# Changes to a minibinder against MsrB

The target is bacterial peptide methionine sulfoxide reductase MsrB.

Target sequence: MTTPIEKTDAEWKALLAEKGAEPAAFEVTRHAATERPFTGKYEAHWDDGTYHCICCGAKLFESSTKFDAGCGWPSFSQEAVPGAIRNIVDRSHGMVRTENVCANCGAHLGHVFPDGPTETGLRYCMNSASLDFKKK

Starting binder sequence: DEYGEDLEAFYKNERPYFNLMFDIYQAVHAVVAAIVRALFESKKLGLSKKEKKKIRKALREIMKATWEALEKIRKALR

Backbone model:
């Protein structure tokens, strides 16, 4: 069992600034904030490639599983690497909400919902601010 | 944008309201997306590519309006 990478808030902010991350990236990845819908750079992004954790670079999704959910956040039907994403179940408000975090560094990524239209039935609703795209 | 200069303070102060808004928004999206999926799968309607594109645009507009409405409610609670 691996322990997530740990850094201070100042160290995370410096790393994210060095990577050119979006202004919201620190609050999203380290404090579980959610970017406003329809504002992220990957919401309407359809290039072929792979999506990685902005904090640690771990591969999370492939473009081939991205679909247009119309929800305002980039949405994927399946993770690219089994075990790269850790799920945290939250039953607040009488609903089941499943948070996704990067298993390697603990970055908050978004939430997965069981309302997807594809064969997996899943919609990984991810913050663009948590992702770094690598073109194929 | 009210998130601009002071994102840290905004997220810390607004977290409980944002979580509730997020849950409501996702519930609305689930219903609207299910309706759109049912329309797309209807053999009786036989929607064209152009018609499906218009419906996807309408879904996006509904979701933007939903978020806008939730923001107005959040601001009224302040």
């Amino acid at each position: 069992m691996t322990t997530p990478i740990e850094k201070t808030d100042a160290e995370w902010k410096a790393l994210l600034a060095e990577k050119g991350a979006e202004p919201a990236a620190f609050e999203v990845t380290r404090h579980a904030a959610t970017e406003r819908p329809f504002t992220g750079k990957y919401e309407a992004h359809w290039d072929d490639g792979t999506y990685h954790c902005i904090c640690c670079g771990a591969k999370l999704f492939e473009s081939s599983t991205k679909f247009d959910a119309g929800c305002g956040w980039p949405s994927f039907s399946q993770e690219a690497v089994p075990g790269a994403i850790r799920n945290i179940v939250d039953r607040s408000h009488g609903m089941v909400r499943t948070e996704n975090v990067c298993a390697n560094c603990g970055a908050h990524l978004g939430h997965v919902f069981p309302d997807g239209p594809t064969e997996t039935g899943l919609r990984y609703c991810m913050n663009s601010a948590s992702l770094d795209f690598k073109k194929k | 944008d009210e998130y601009g200069e002071d994102l840290e303070a905004f997220y810390k102060n607004e977290r409980p309201y944002f979580n509730l808004m997020f849950d409501i928004y996702q519930a609305v999206h689930a219903v609207v997306a299910a309706i759109v999926r049912a329309l797309f799968e209807s053999k009786k309607l036989g929607l064209s590519k152009k018609e499906k594109k218009k419906i996807r645009k309408a879904l996006r507009e509904i979701m933007k309006a939903t978020w806008e409405a939730l923001e107005k409610i959040r601001k009224a609670l302040r």

All structures and binding outcomes here are computational predictions, and none comes from an assay.

## Mutant 1

K12->R + H29->Y + E68->A outperforms the starting design in silico. On the binder's first helix, Y29 keeps the histidine's hydrogen bond to the target's A69 backbone and its packing against A69, C71 and R123, and also reaches D115. Binder R37 gains a hydrogen bond to the target's D115 backbone. Binder R12 only grazes target E27 and binder A68 makes no lasting contact, so the larger ring is a plausible but unisolated cause. This mutant becomes the parent sequence.

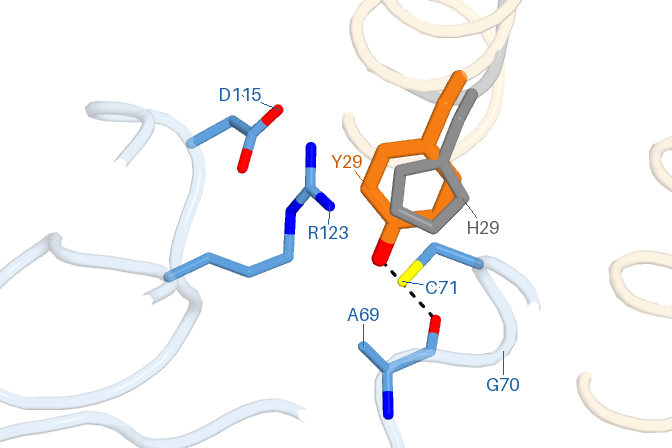
H29->Y with target A69, C71, D115 and R123, showing the old side chain in gray, the new one in orange and target residues in blue. In every panel, a dashed line is a polar contact in that particular model; the text follows the consensus of the predictions, so the two can differ.

## Mutant 2

D23->G + Y25->F + K64->Y underperforms the parent sequence in silico and is dropped. Glycine removes the salt bridge to target R97. F25 still rests against target P37, C71 and W73, and adds F38, but has no hydroxyl to bond with the C71 backbone. Y64 meets target F38 as lysine does. Either lost polar contact could account for the decline.

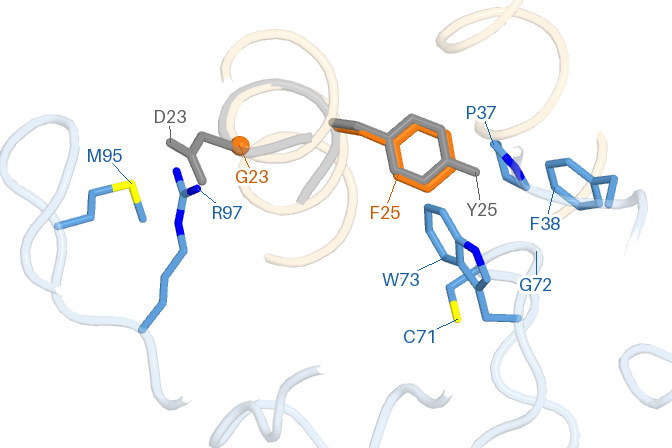
Y25->F and D23->G with target P37, F38, C71, W73 and R97.

## Mutant 3

In silico, L7->F + Y29->R + R37->S underperforms, so the parent sequence stays. R29 forms a salt bridge with target D115 but brings its positive charge close to target R123, which may offset the gain. S37 loses the bond to the target's D115 backbone, while F7 exchanges target P23 for E27, V28 and A33.

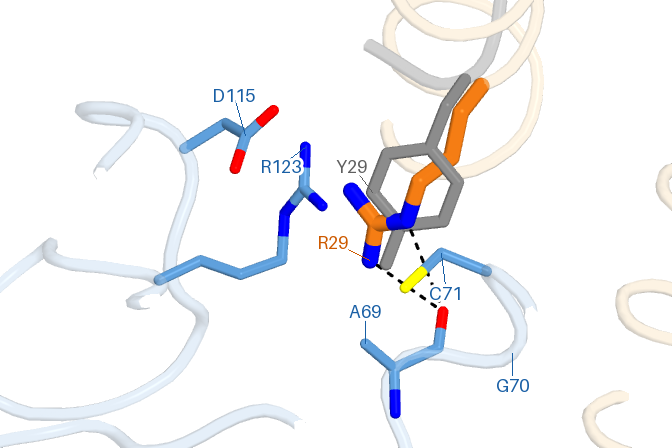
Y29->R with target A69, C71, D115 and R123.

## Mutant 4

F18->I + A30->G + R60->L roughly matches the parent sequence in silico and is not adopted. Binder positions 18 and 30 remain marginal contacts. On the second helix, L60 still lies against target F38 and G70 but gives up the salt bridges to E43 and D68. Binder M63 leaves target F38, and binder R15 picks up target A33. The contacts do not explain why these losses cost so little.

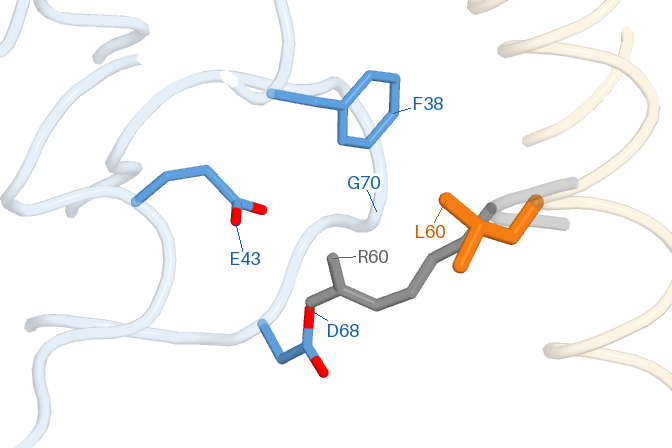
R60->L with target F38, E43, D68 and G70.

## Mutant 5

Y3->R + Y25->L + Y29->F underperforms by a wide margin in silico and is discarded. R3 loses target R36, L25 has no stable partner, and the binder shifts position. F29 now sits against target P37 and W73, where binder Y25 lies in the parent sequence, and binder F22 leaves target T34, W73 and H111. The central tyrosines may help hold the helix in register.

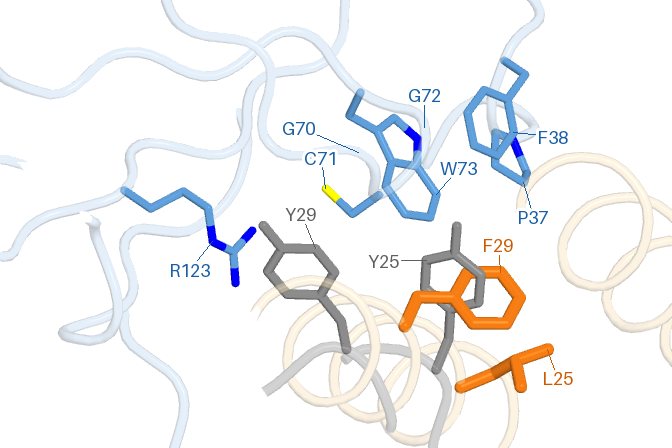
Y29->F and Y25->L with target P37, C71, W73 and R123.

## Mutant 6

The parent sequence far outperforms R15->S + Y29->K + R60->N in silico and is kept. S15 loses the hydrogen bond to the target's H31 backbone. K29 still bonds to the target's A69 backbone, but no longer packs against A69 or D115. The short N60 loses target F38, E43 and D68. Thinner contact across both helices probably adds up.

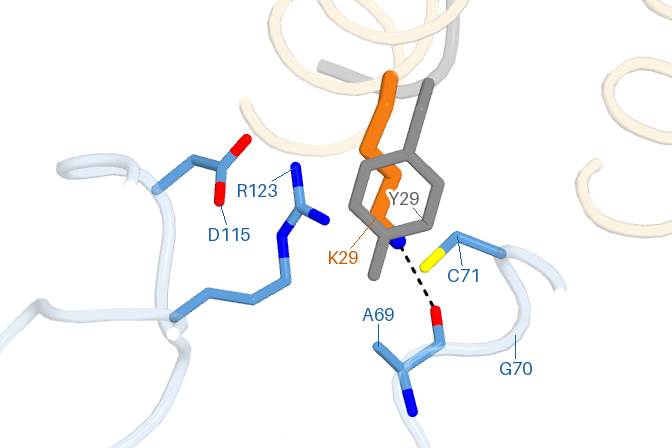
Y29->K with target A69, C71, D115 and R123.

## Mutant 7

Y3->E + L7->R + Y25->L underperforms in silico and is set aside. Despite its complementary charge, E3 does not engage target R36 as tyrosine does. R7 merely brushes target A24, whereas leucine covers the target's nonpolar P23 and A24. L25 retains target P37 and W73 but loses C71, suggesting that a greasy side chain only partly replaces tyrosine.

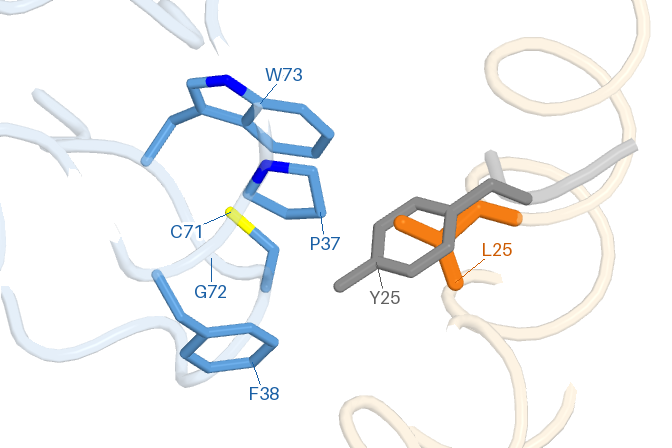
Y25->L with target P37, C71 and W73.

## Mutant 8

With Y3->T + F18->N + R60->Y, the binder underperforms in silico, and the parent sequence stands. T3 loses target R36, and N18 loses a faint contact with target T34. Y60 preserves the packing against target F38 and G70 but trades the salt bridges for a hydrogen bond to D68. New bonds from binder R56 to target D68 apparently do not make up the difference.

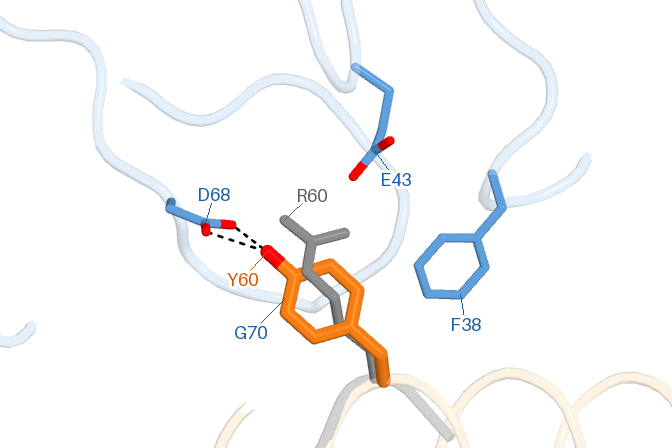
R60->Y with target F38, E43, D68 and G70.

## Mutant 9

D23->Q + Y29->I + A30->E greatly underperforms in silico and is dropped. Q23 swaps the salt bridge to target R97 for contacts with target H93 and M95. The branched I29 reaches only target C71, and E30 puts an acid near target D115. Binder F22 also loses target H111 and F113, and binder R37 its backbone bond, so the disruption seems to spread along the helix.

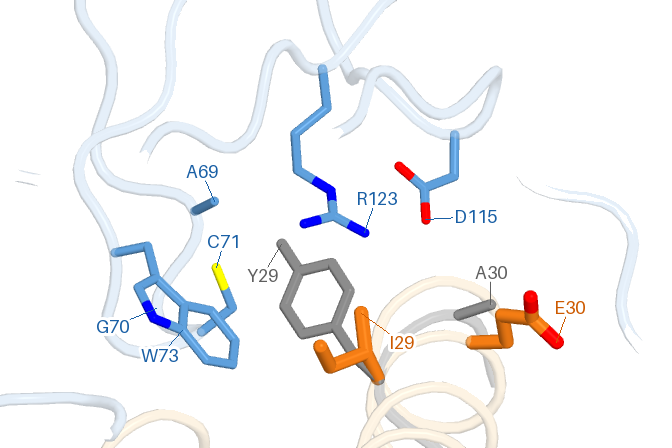
Y29->I and A30->E with target A69, C71, D115 and R123.

## Mutant 10

Q26->L + Y29->W + R60->E underperforms in silico, leaving the parent sequence in place. W29 reproduces the tyrosine's contacts, which points toward the other changes. L26 cannot hydrogen-bond to target R123, and E60 places a negative charge beside the target's acidic E43 and D68. Binder F22 again separates from target H111 and F113.

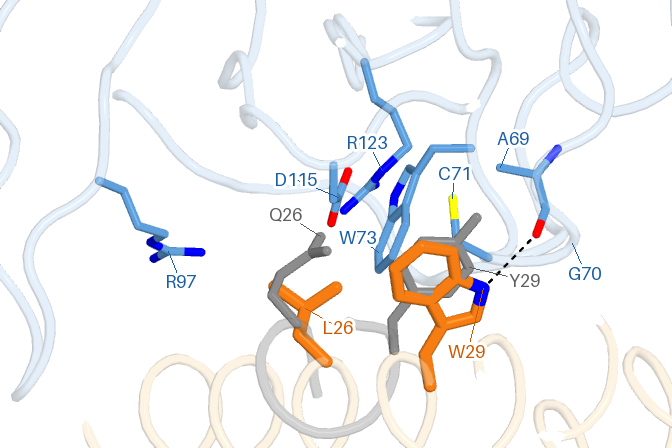
Y29->W and Q26->L with target A69, C71, W73, D115 and R123.

## Mutant 11

In silico, E8->Q + Y29->R + R56->Y underperforms heavily and is not kept. Q8 reduces the salt bridge with target K13 to a hydrogen bond. R29 pairs with target D115, but lies near the like-charged R123 and loses C71. Binder R37 loses its backbone bond, and binder M63 leaves target F38. These losses seem to outweigh the hydrogen bonds that Y56 adds to target D68 and G70.

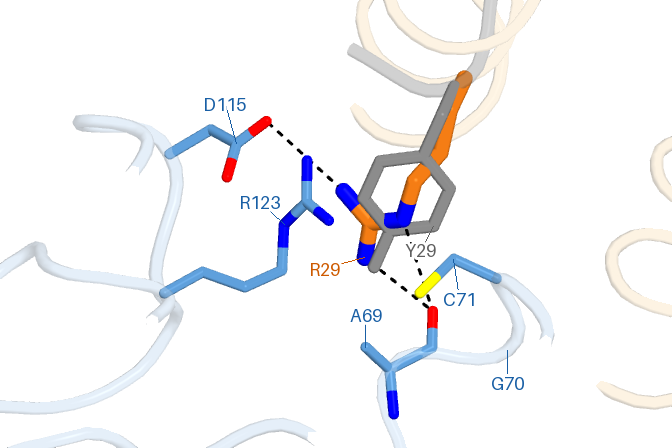
Y29->R with target A69, C71, D115 and R123.

## Mutant 12

Y25->D + R60->M + M63->Y sharply underperforms the parent sequence in silico and is discarded. D25 keeps only target W73, and a short, charged side chain is probably a poor fit for this largely nonpolar patch. M60 retains only target G70. Y63 takes over the hydrogen bond to the target's C71 backbone without rescuing the mutant.

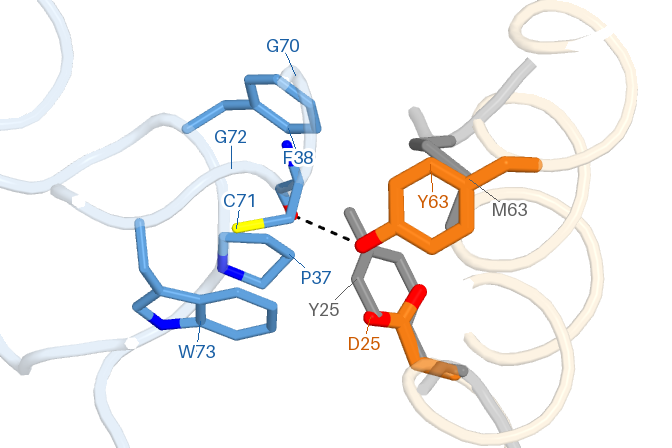
Y25->D and M63->Y with target P37, F38, C71 and W73.

## Mutant 13

Q26->I + Y29->Q + R60->H underperforms by a large margin in silico, so the parent sequence stays. I26 loses the hydrogen bond to target R123, Q29 loses target A69 and D115, and H60 keeps its packing without the salt bridges. Binder F22 comes away from target H111 and F113. The combined loss of polar anchors and ring packing is a likely explanation.

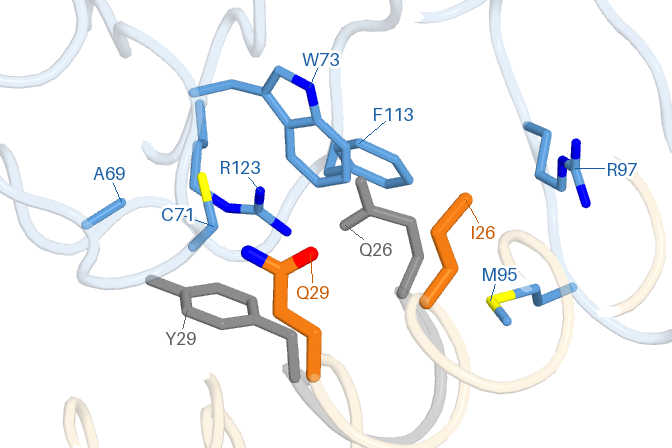
Y29->Q and Q26->I with target A69, C71, R97, F113 and R123.

## Mutant 14

The parent sequence outperforms Y3->E + F22->N + R60->Y in silico and is retained. Binder F22 nestles among target T34, W73, H111 and F113, whereas the smaller N22 only skims T34 and W73. E3 again misses target R36, and Y60 again replaces salt bridges with a hydrogen bond to target D68. Each change may contribute.

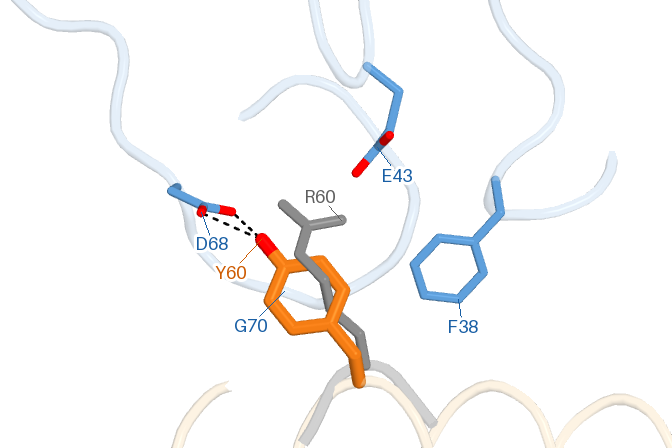
R60->Y with target F38, E43, D68 and G70.

## Mutant 15

F22->R + Q26->S + R37->H underperforms in silico and is set aside. R22 hydrogen-bonds to target T34, but loses the rings of W73 and F113 and approaches the positive R97, which probably makes this site unsuited to a cation. S26 no longer bonds to target R123, nor H37 to the target's D115 backbone.

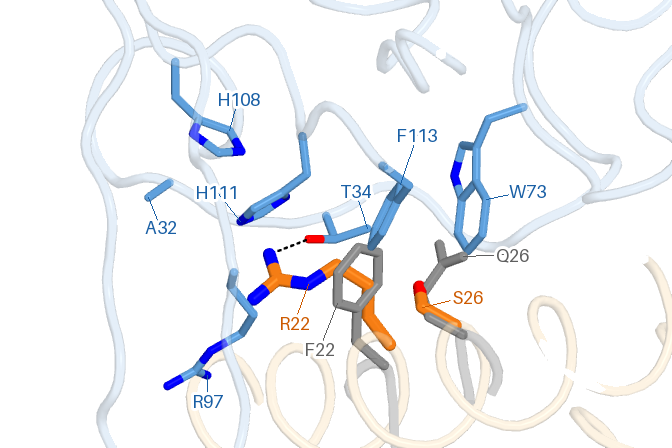
F22->R and Q26->S with target T34, W73, R97, H111 and F113.

## Mutant 16

F18->L + F22->H + R56->K outperforms the parent sequence in silico and replaces it. H22 keeps a flat ring against target T34, W73 and H111, though it loses F113. K56 hydrogen-bonds to the backbone of target D68, which arginine only grazes. L18 has no lasting contact, and binder D1 gains a salt bridge to target R36. A polar ring may suit the partly polar site around binder position 22, but no single change can be credited.

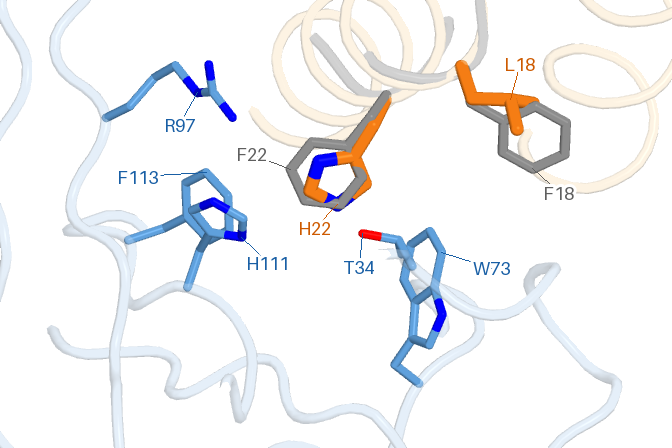
F22->H and F18->L with target T34, W73, H111 and F113.

## What the predictions favor

Mutant 16 is the best design overall, carrying K12->R + F18->L + F22->H + H29->Y + R56->K + E68->A. It far outperforms the starting design in silico, and its interface is predicted with confidence.

Final binder sequence: DEYGEDLEAFYRNERPYLNLMHDIYQAVYAVVAAIVRALFESKKLGLSKKEKKKIKKALREIMKATWAALEKIRKALR

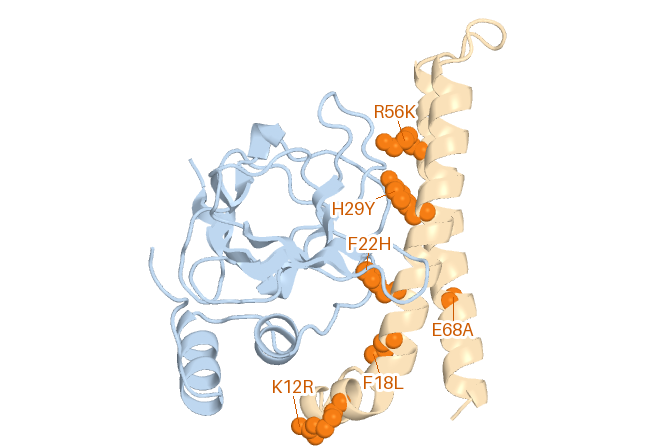
The final complex, with the target in pale blue, the binder in pale orange and side chains that differ from the start as orange spheres.

Because every mutant combines changes, the preferences at single positions are inferences. The predictions favor a row of rings on the binder's first helix. Position 22 suits histidine or phenylalanine against target T34, W73 and H111. Position 25 suits tyrosine, which covers target P37 and W73 and bonds to the C71 backbone. Position 29 suits tyrosine spanning target A69, C71, D115 and R123. Tryptophan makes the same contacts there, though in an underperforming mutant.

Around this core, the favored design pairs binder E8, D23, Q26 and K56 with target K13, R97, R123 and D68, respectively. Binder Y3 lies against target R36, and binder L7 against target P23 and A24. On the second helix, M63, K64 and W67 cover the target's P37 and F38. Binder R60 bridges target E43 and D68, although a mutant with leucine there holds level.

The predictions disfavor non-aromatic replacements at binder positions 3, 22, 25 and 29, and the loss of the polar contacts made by binder D23 and Q26. They also argue against a positive charge beside target R97 or R123, or a negative one beside target E43 and D68.